# Antibody Fv variants against ribosomal protein uS15

This largely helical site on small ribosomal subunit protein uS15 from *Synechococcus elongatus* poses a problem of mixed charge. Aspartates and glutamates lie beside arginines, with little nonpolar surface between them, so a side chain that attracts one residue may repel its neighbor.

Target sequence: MSLTQARKQEIFEAYQIHPTDTGSADVQVAVLSERISRLSQHLQQNKKDFASRTGLLRLIGQRKRLLAYILKQDRDRYKALIERLGIRG

Starting Fv: VH: QVQLVQSGAEVKKPGASVKVSCKAFGYTFTDVQIHWVRQAPGQGLEWVGWINPNNGNTNYAQKFQGRVTMTRDTSISTAYMELSRLRSDDTAVYYCARLKPRTEAFDIWGQGTMVTVSS VL: DIQMTQSPSSVSASVGDRVTIACRASESIKNLLNWYQQRPGKAPQLLIYAADLLASGVPSRFSGSGSGTDFTLTINSLQPEDFATYYCQQARKKPLTFGGGTKLEIK

In silico complex, binder last:
Amino acid sequence: MSLTQARKQEIFEAYQIHPTDTGSADVQVAVLSERISRLSQHLQQNKKDFASRTGLLRLIGQRKRLLAYILKQDRDRYKALIERLGIRG
Amino acid sequence: QVQLVQSGAEVKKPGASVKVSCKAFGYTFTDVQIHWVRQAPGQGLEWVGWINPNNGNTNYAQKFQGRVTMTRDTSISTAYMELSRLRSDDTAVYYCARLKPRTEAFDIWGQGTMVTVSS
Amino acid sequence: DIQMTQSPSSVSASVGDRVTIACRASESIKNLLNWYQQRPGKAPQLLIYAADLLASGVPSRFSGSGSGTDFTLTINSLQPEDFATYYCQQARKKPLTFGGGTKLEIK
């Protein structure tokens, strides 16, 4: 499940420090988390959509790697991010 | 236009409870935490706690643990703070504010709700 | 908890003056320091975030500086509407904590 451009822009604005900061790891985790949520909900209603299940696993893996990067950089930043997004650390 | 609109002023007796509402407009309510901050007359700002509107998780300042409950209703984009066993020193303006991620700044505040506790 | 100390508690100045308000954290908060303006009878409003970045719509006469434990808010060429109380807030660790406030009175 991809996000609309308008929804991506809302997430960018929420997570950016500067108006031009659209590529930070925090922003990417936030975008991935919403995609994971939408795809998980889709799979609850479409349990035999195995292609989407594979895609979900890839998104979870991508988010895990970005979270590991953030954790190595700043433990307090990591804690704040997972708390905001409701992610188990 | 992004804004937070709070319920009106309340007058309560000691021992009662109060529930203040905070309705969000102009943004996706579940994206950011709602924090509650109070200000006694002539005093500074005191943090009460927060709620994550997406999952309902909360965290309360130790001073309020056991007396405060924060909830939300995502269908009407509204957060609530209930404070029980009111005392005269709970008299304050209660603000809701949203917390912008990463900067951890309160970029939008509600107008405040005066809660007066008197016998 | 990280304690935030503001000084002075109040300051009196004339229109056109330059005023500096200090905020000190009990431990390093890097650049994660926010400033708020509260006019009498109104809610606080975000003025500066990340120590030195102006919030949307804030006049350029306001500036912030500092990192670590020591921070300042500077108002160049004070205007009558700057009569307010100013609060700092640390954004490094929960619980988020505020300074005690600095009341700015215009002579």

All structures and binding effects described here are computed, not measured. Numbering is sequential along each chain and follows no antibody scheme. Each variant is made from the running best, initially the starting Fv.

## Heavy-chain N52Q + light-chain K93R

This variant is predicted to bind more avidly than the starting Fv and becomes the running best. In CDR-H2, Asn52 hydrogen-bonds to the backbone of target Glu83 and Arg84; the longer Gln52 keeps only the Arg84 bond but also packs against that residue. Light-chain residue 93 rests against target Asp76 as either lysine or arginine. The added packing may help, although neither mutation is tested alone.

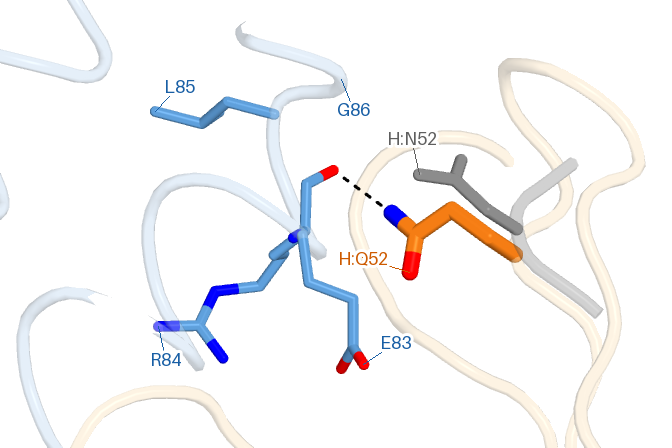
Heavy-chain N52Q, with the old side chain gray, the new one orange, and target Glu83 to Gly86 blue. Here and below, any dashes link polar atoms that lie close in one sampled model; the text goes by what most predictions agree on, which may be fewer bonds.

## Light-chain R92K + K94D

The predicted effect on binding is favorable, and both CDR-L3 mutations are carried forward. Lys92 stays against target Asp76 but loses the arginine's salt bridge. Asp94 trades a bridge to target Glu83 for one to Arg84, despite the like charge of Glu83 nearby. Heavy-chain Gln33 shifts to engage target Arg84 and the Glu83 backbone, while heavy-chain Gln52 and Pro101 lose some packing. Fuller engagement of Arg84 plausibly outweighs these losses.

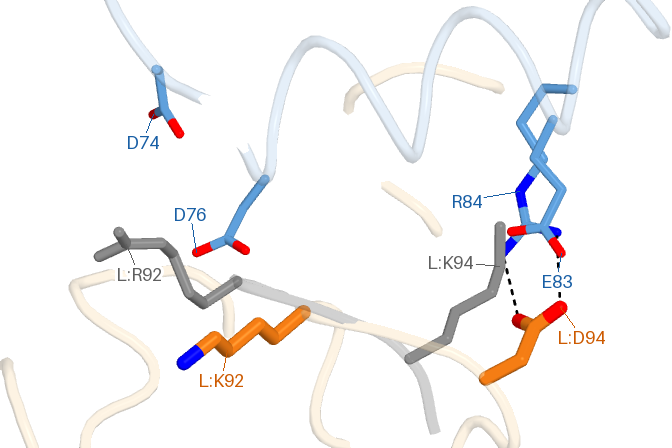
Light-chain R92K + K94D with target Asp74, Asp76, Glu83 and Arg84.

## Heavy-chain T28I + E104I

With these mutations, the Fv is expected to rank far below the running best. Thr28 in CDR-H1 hydrogen-bonds to target Glu10, and Glu104 in CDR-H3 forms a salt bridge with target Arg84. Isoleucine can do neither, which may explain why the variant has no reliably modelled binding mode.

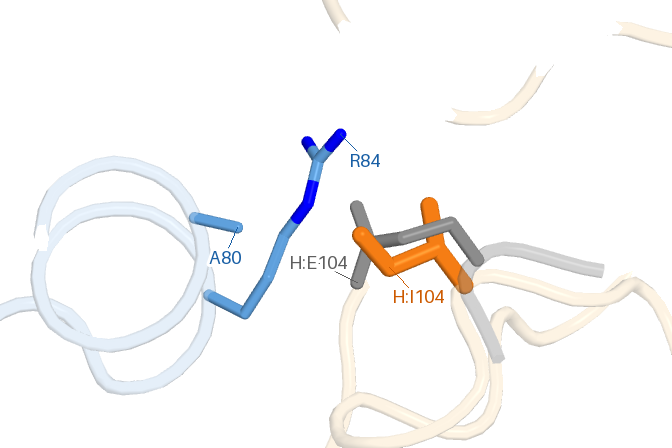
Heavy-chain E104I with target Ala80 and Arg84.

## Heavy-chain R102F + light-chain K92N

Once these mutations are present, predicted affinity is much lower. Arg102 in CDR-H3 pairs with target Asp21 and Asp26, hydrogen-bonds to Ser24 and the Tyr15 backbone, and lies against Tyr15, Ile17 and Asp26. Phenylalanine offers bulk without the charge or hydrogen-bond donors. Light-chain Lys92, which touches target Asp76, is also replaced, and the variant cannot be placed with confidence.

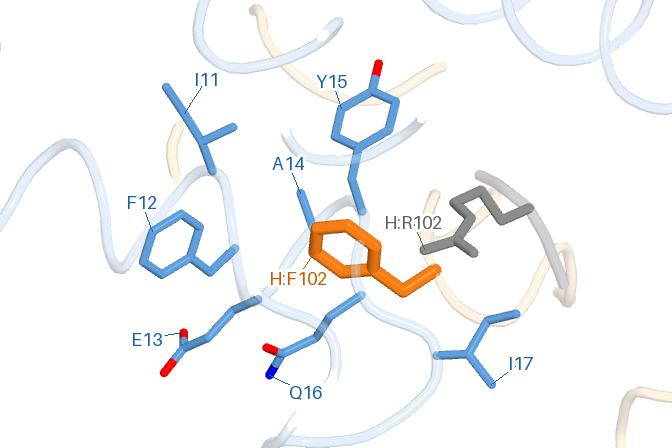
Heavy-chain R102F, overlaid on the earlier pose, with target Ile11 to Ile17.

## Heavy-chain R102K + light-chain K30T

If these mutations are made, binding is predicted to be far poorer. Lysine keeps the charge of heavy-chain Arg102 but lacks the flat guanidinium group that can engage several partners at once. Threonine in CDR-L1 removes the charge that pairs Lys30 with target Asp74. Either loss could matter, and no dependable complex emerges to separate them.

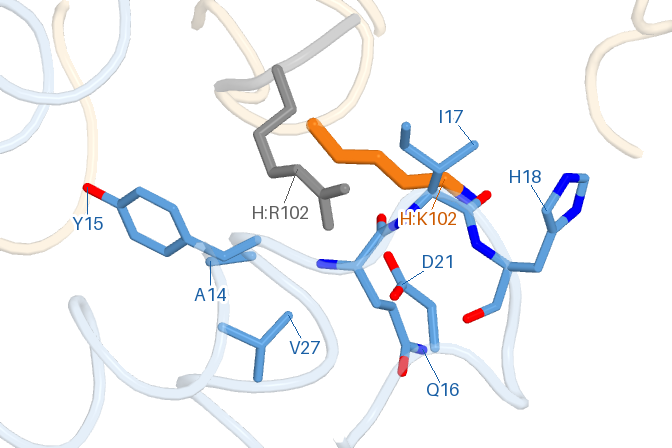
Heavy-chain R102K, overlaid on the earlier pose, with target Tyr15, Ile17 and Asp21.

## Heavy-chain P101S + light-chain D94E + L96F

This variant is expected to bind much less avidly than the running best. Heavy-chain Pro101 sits against target Tyr15 and Arg84, while light-chain Asp94 pairs with that arginine and Leu96 grazes it. Serine may loosen CDR-H3, and the two larger side chains may crowd Arg84, but the new geometry is uncertain.

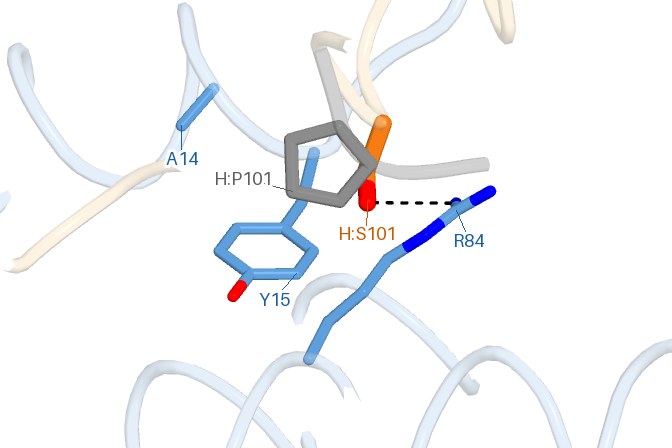
Heavy-chain P101S with target Ala14, Tyr15 and Arg84.

## Heavy-chain R102K + light-chain K30N

The computed effect on binding is strongly unfavorable. The Fv again gives up both heavy-chain Arg102 and the light-chain lysine facing target Asp74, and again has no trustworthy placement. Asparagine is neutral, like threonine, so the two losses remain confounded.

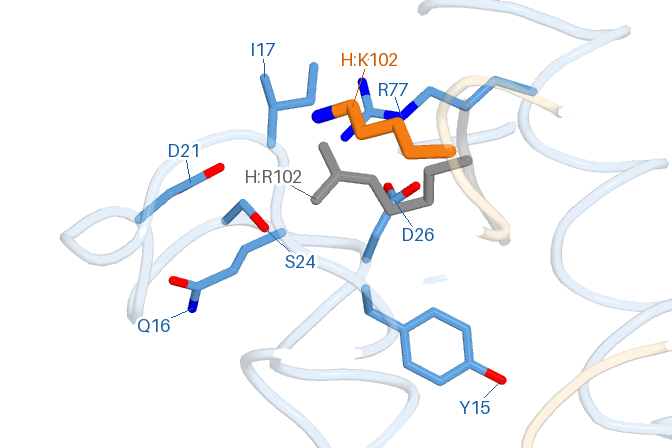
Heavy-chain R102K with target Tyr15, Asp21, Ser24 and Asp26.

## Heavy-chain R102Y + E104Y

With two tyrosines, the Fv is predicted to rank far below the running best. CDR-H3 loses the positive charge facing target Asp21 and Asp26 and the negative charge facing target Arg84. The new contacts are unresolved, but neutral aromatic rings appear to be a poor replacement for this charged pair.

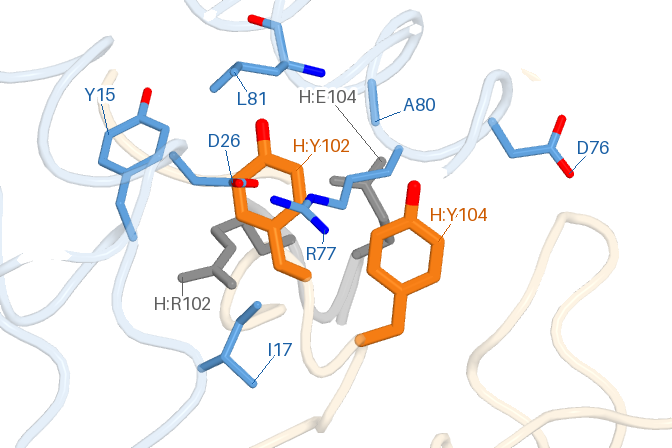
Heavy-chain R102Y + E104Y with target Tyr15, Asp26, Arg77 and Ala80.

## Light-chain K30R + L96E

With these mutations in the sequence, modelled affinity is much lower. Arg30 preserves the salt bridge to target Asp74, and Glu96 adds one to target Arg84, which leucine only brushes. Packing is lost between heavy-chain Glu104 and target Arg84, and between light-chain Leu53 and target His18. These changes do not readily explain so large a drop; placing another carboxylate near those already around Arg84 may be costly.

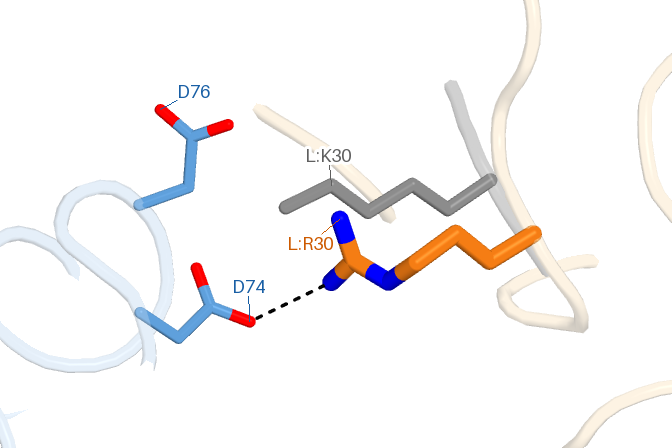
Light-chain K30R with target Asp74 and Asp76.

## Heavy-chain K100F + light-chain K92H

If this pair is introduced, binding is expected to be far poorer. Lys100 in CDR-H3 hydrogen-bonds to the backbone of target Glu13, Ala14 and Gln16, which a phenyl ring cannot do. Histidine may also disturb the packing of light-chain residue 92 against target Asp76. The variant's orientation on the target is unclear.

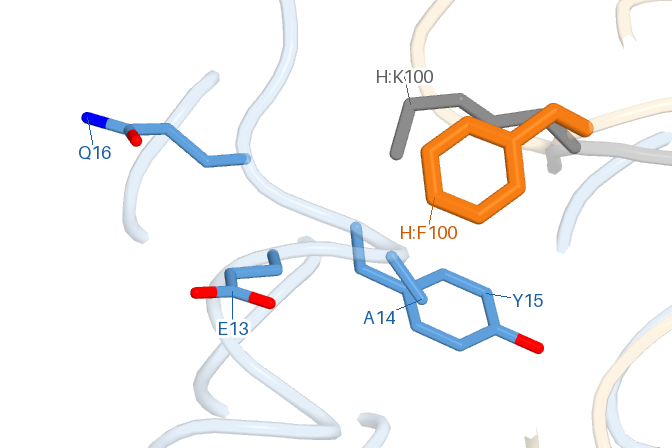
Heavy-chain K100F with target Glu13 to Gln16.

## Heavy-chain Q52N + light-chain Y49F + K92R

This variant is predicted to bind more avidly and becomes the running best. The restored light-chain Arg92 forms salt bridges with target Asp74 and Asp76, where lysine only packs against Asp76, and light-chain Arg93 now pairs with Asp76 too. Heavy-chain Asn52 keeps the bond to the target Arg84 backbone. In the light-chain framework, Phe49 loses tyrosine's hydrogen bond to the target Ile17 backbone. The new ion pairs are a plausible source of the gain, although no mutation is isolated.

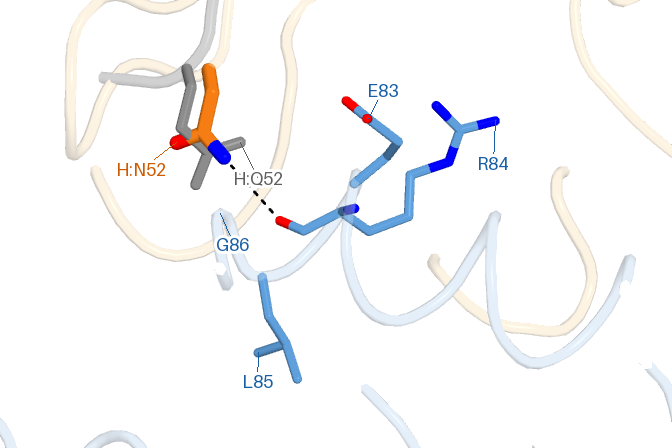
Heavy-chain Q52N with target Glu83 to Gly86.

## Heavy-chain N52Q + light-chain R93Y + L96P

The predicted effect on binding is strongly unfavorable. Heavy-chain Gln52 retains its backbone bond, but light-chain Tyr93 loses the hold on target Asp76, and Pro96 makes no lasting contact. Bridges from light-chain Arg92 to target Asp74 and light-chain Asp94 to target Arg84 also vanish, suggesting a distorted CDR-L3. New bonds from heavy-chain Trp50 to target Glu83 and light-chain Lys30 to target Asp76 apparently fail to compensate.

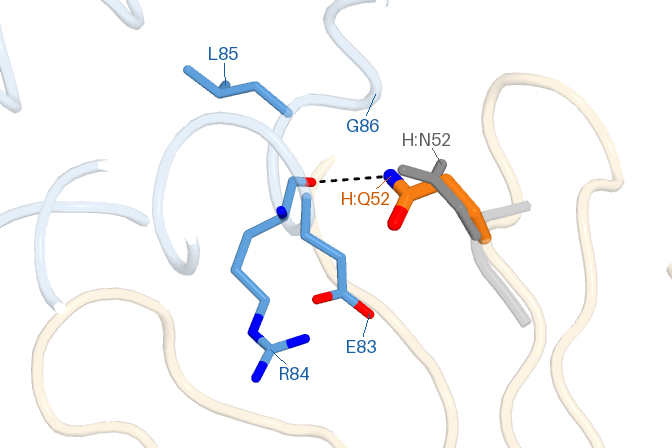
Heavy-chain N52Q with target Glu83 to Gly86.

## Heavy-chain N52R + light-chain R92Q

With these mutations, the Fv is expected to rank far below the running best. Glutamine cannot keep the salt bridges from light-chain Arg92 to target Asp74 and Asp76. Heavy-chain Arg52 replaces a compact backbone partner of target Arg84 with a bulky like charge. Both may contribute, though the complex is not reliably modelled.

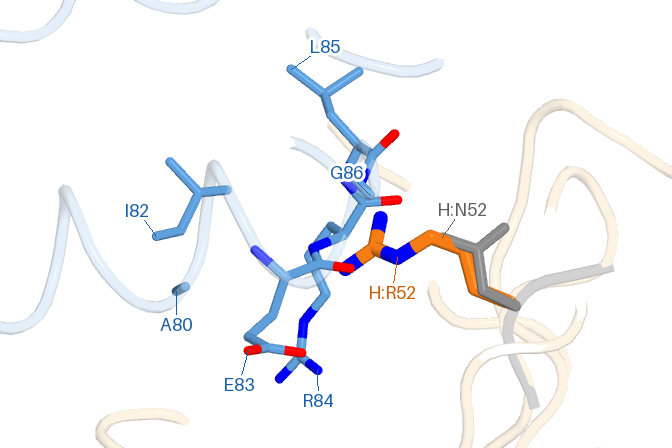
Heavy-chain N52R, overlaid on the earlier pose, with target Glu83, Arg84 and Gly86.

## Heavy-chain L99W + E104Q + light-chain F49W

Once these mutations are present, computed affinity is much lower. Heavy-chain Leu99 packs against target Arg84 while Glu104 pairs with its charge, and light-chain Phe49 skims target Ile17. The new arrangement is uncertain, but the tryptophans may crowd the interface while glutamine removes an ion pair.

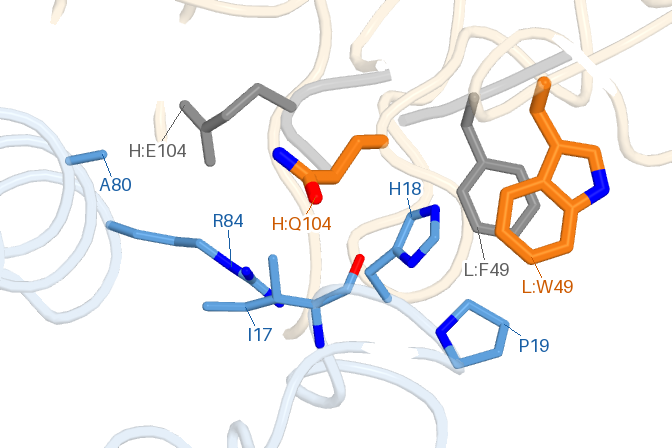
Heavy-chain E104Q + light-chain F49W with target Ile17, His18, Ala80 and Arg84.

## Heavy-chain Q33V + K100N + light-chain K30I

If these mutations are made, binding is predicted to be far poorer. Valine cannot reproduce the hydrogen bonds from Gln33 in CDR-H1 to target Glu83 and Arg84. Heavy-chain Asn100 is probably too short for lysine's backbone contacts, and light-chain Ile30 cannot pair with target Asp74. No convincing binding mode remains.

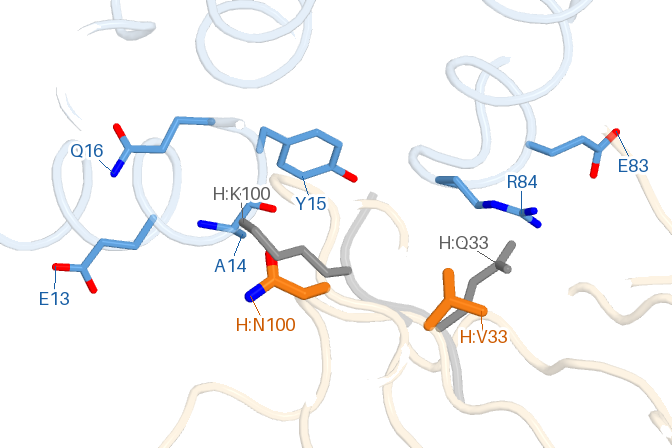
Heavy-chain Q33V + K100N, overlaid on the earlier pose, with target Glu13 to Gln16, Glu83 and Arg84.

## Heavy-chain K100N + light-chain K30I

This variant is expected to bind much less avidly than the running best. Even with heavy-chain Gln33 intact, its placement is unreliable. Replacing the two lysines, which face the target backbone around Ala14 and target Asp74 respectively, is therefore enough for a large predicted loss.

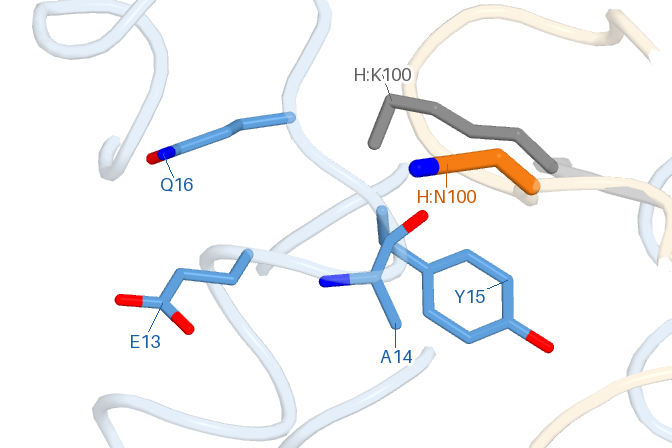
Heavy-chain K100N, overlaid on the earlier pose, with target Glu13 to Gln16.

## Heavy-chain N55Q + light-chain R92E

The computed effect on binding is strongly unfavorable. Asn55 in CDR-H2 has only glancing contact with target Gly86, whereas light-chain Arg92 pairs with target Asp74 and Asp76. Charge reversal beside those carboxylates is the likelier cause, although the variant's own contacts cannot be assigned.

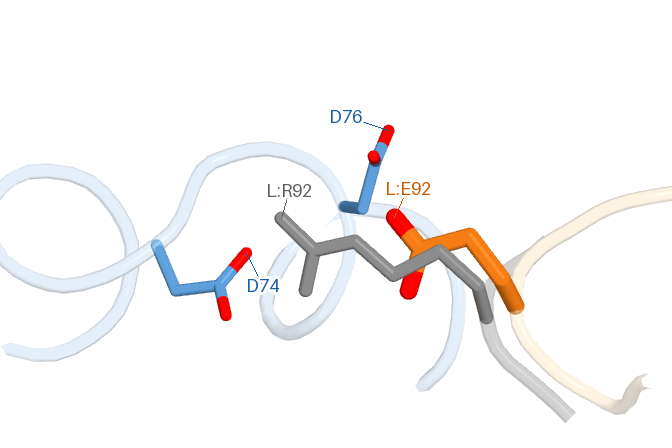
Light-chain R92E, overlaid on the earlier pose, with target Asp74 and Asp76.

## The resulting Fv and the preferences of the site

The best design overall is the heavy-chain Q52N + light-chain Y49F + K92R variant. Because two of those mutations are reversions, it differs from the starting Fv only by light-chain Y49F + K93R + K94D, yet its predicted binding is far better.

Final Fv: VH: QVQLVQSGAEVKKPGASVKVSCKAFGYTFTDVQIHWVRQAPGQGLEWVGWINPNNGNTNYAQKFQGRVTMTRDTSISTAYMELSRLRSDDTAVYYCARLKPRTEAFDIWGQGTMVTVSS VL: DIQMTQSPSSVSASVGDRVTIACRASESIKNLLNWYQQRPGKAPQLLIFAADLLASGVPSRFSGSGSGTDFTLTINSLQPEDFATYYCQQARRDPLTFGGGTKLEIK

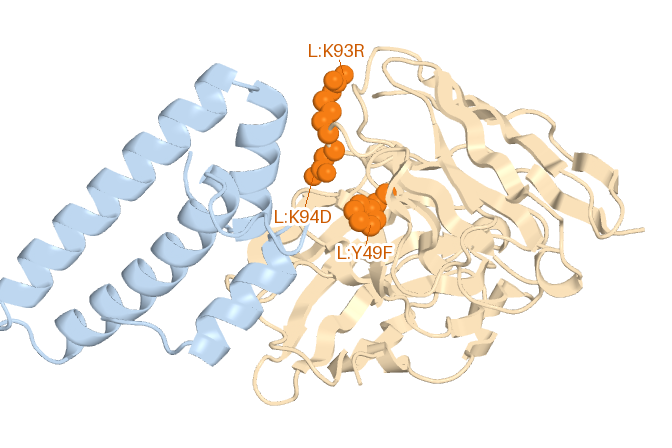
The final complex, with the target pale blue, the Fv pale orange, and side chains that differ from the start as orange spheres.

The predictions favor charges matched to each part of the site, although mutations made in groups leave individual contributions inferred. In CDR-H3, they favor Arg102 facing target Asp21, Ser24 and Asp26, Lys100 reaching the target backbone around Ala14, and Pro101 against target Tyr15. Around target Arg84, they favor acidic heavy-chain Glu104 and light-chain Asp94, supported by heavy-chain Gln33, Leu99 and an amide at position 52. Opposite target Asp74 and Asp76, they favor basic light-chain Lys30, Arg92 and Arg93.

The predictions disfavor combinations that neutralize these charges, reverse light-chain Arg92, put aromatic rings into CDR-H3 or replace light-chain Leu96. The hydroxyl of light-chain Tyr49 appears dispensable, and an extra salt bridge does not guarantee better predicted binding.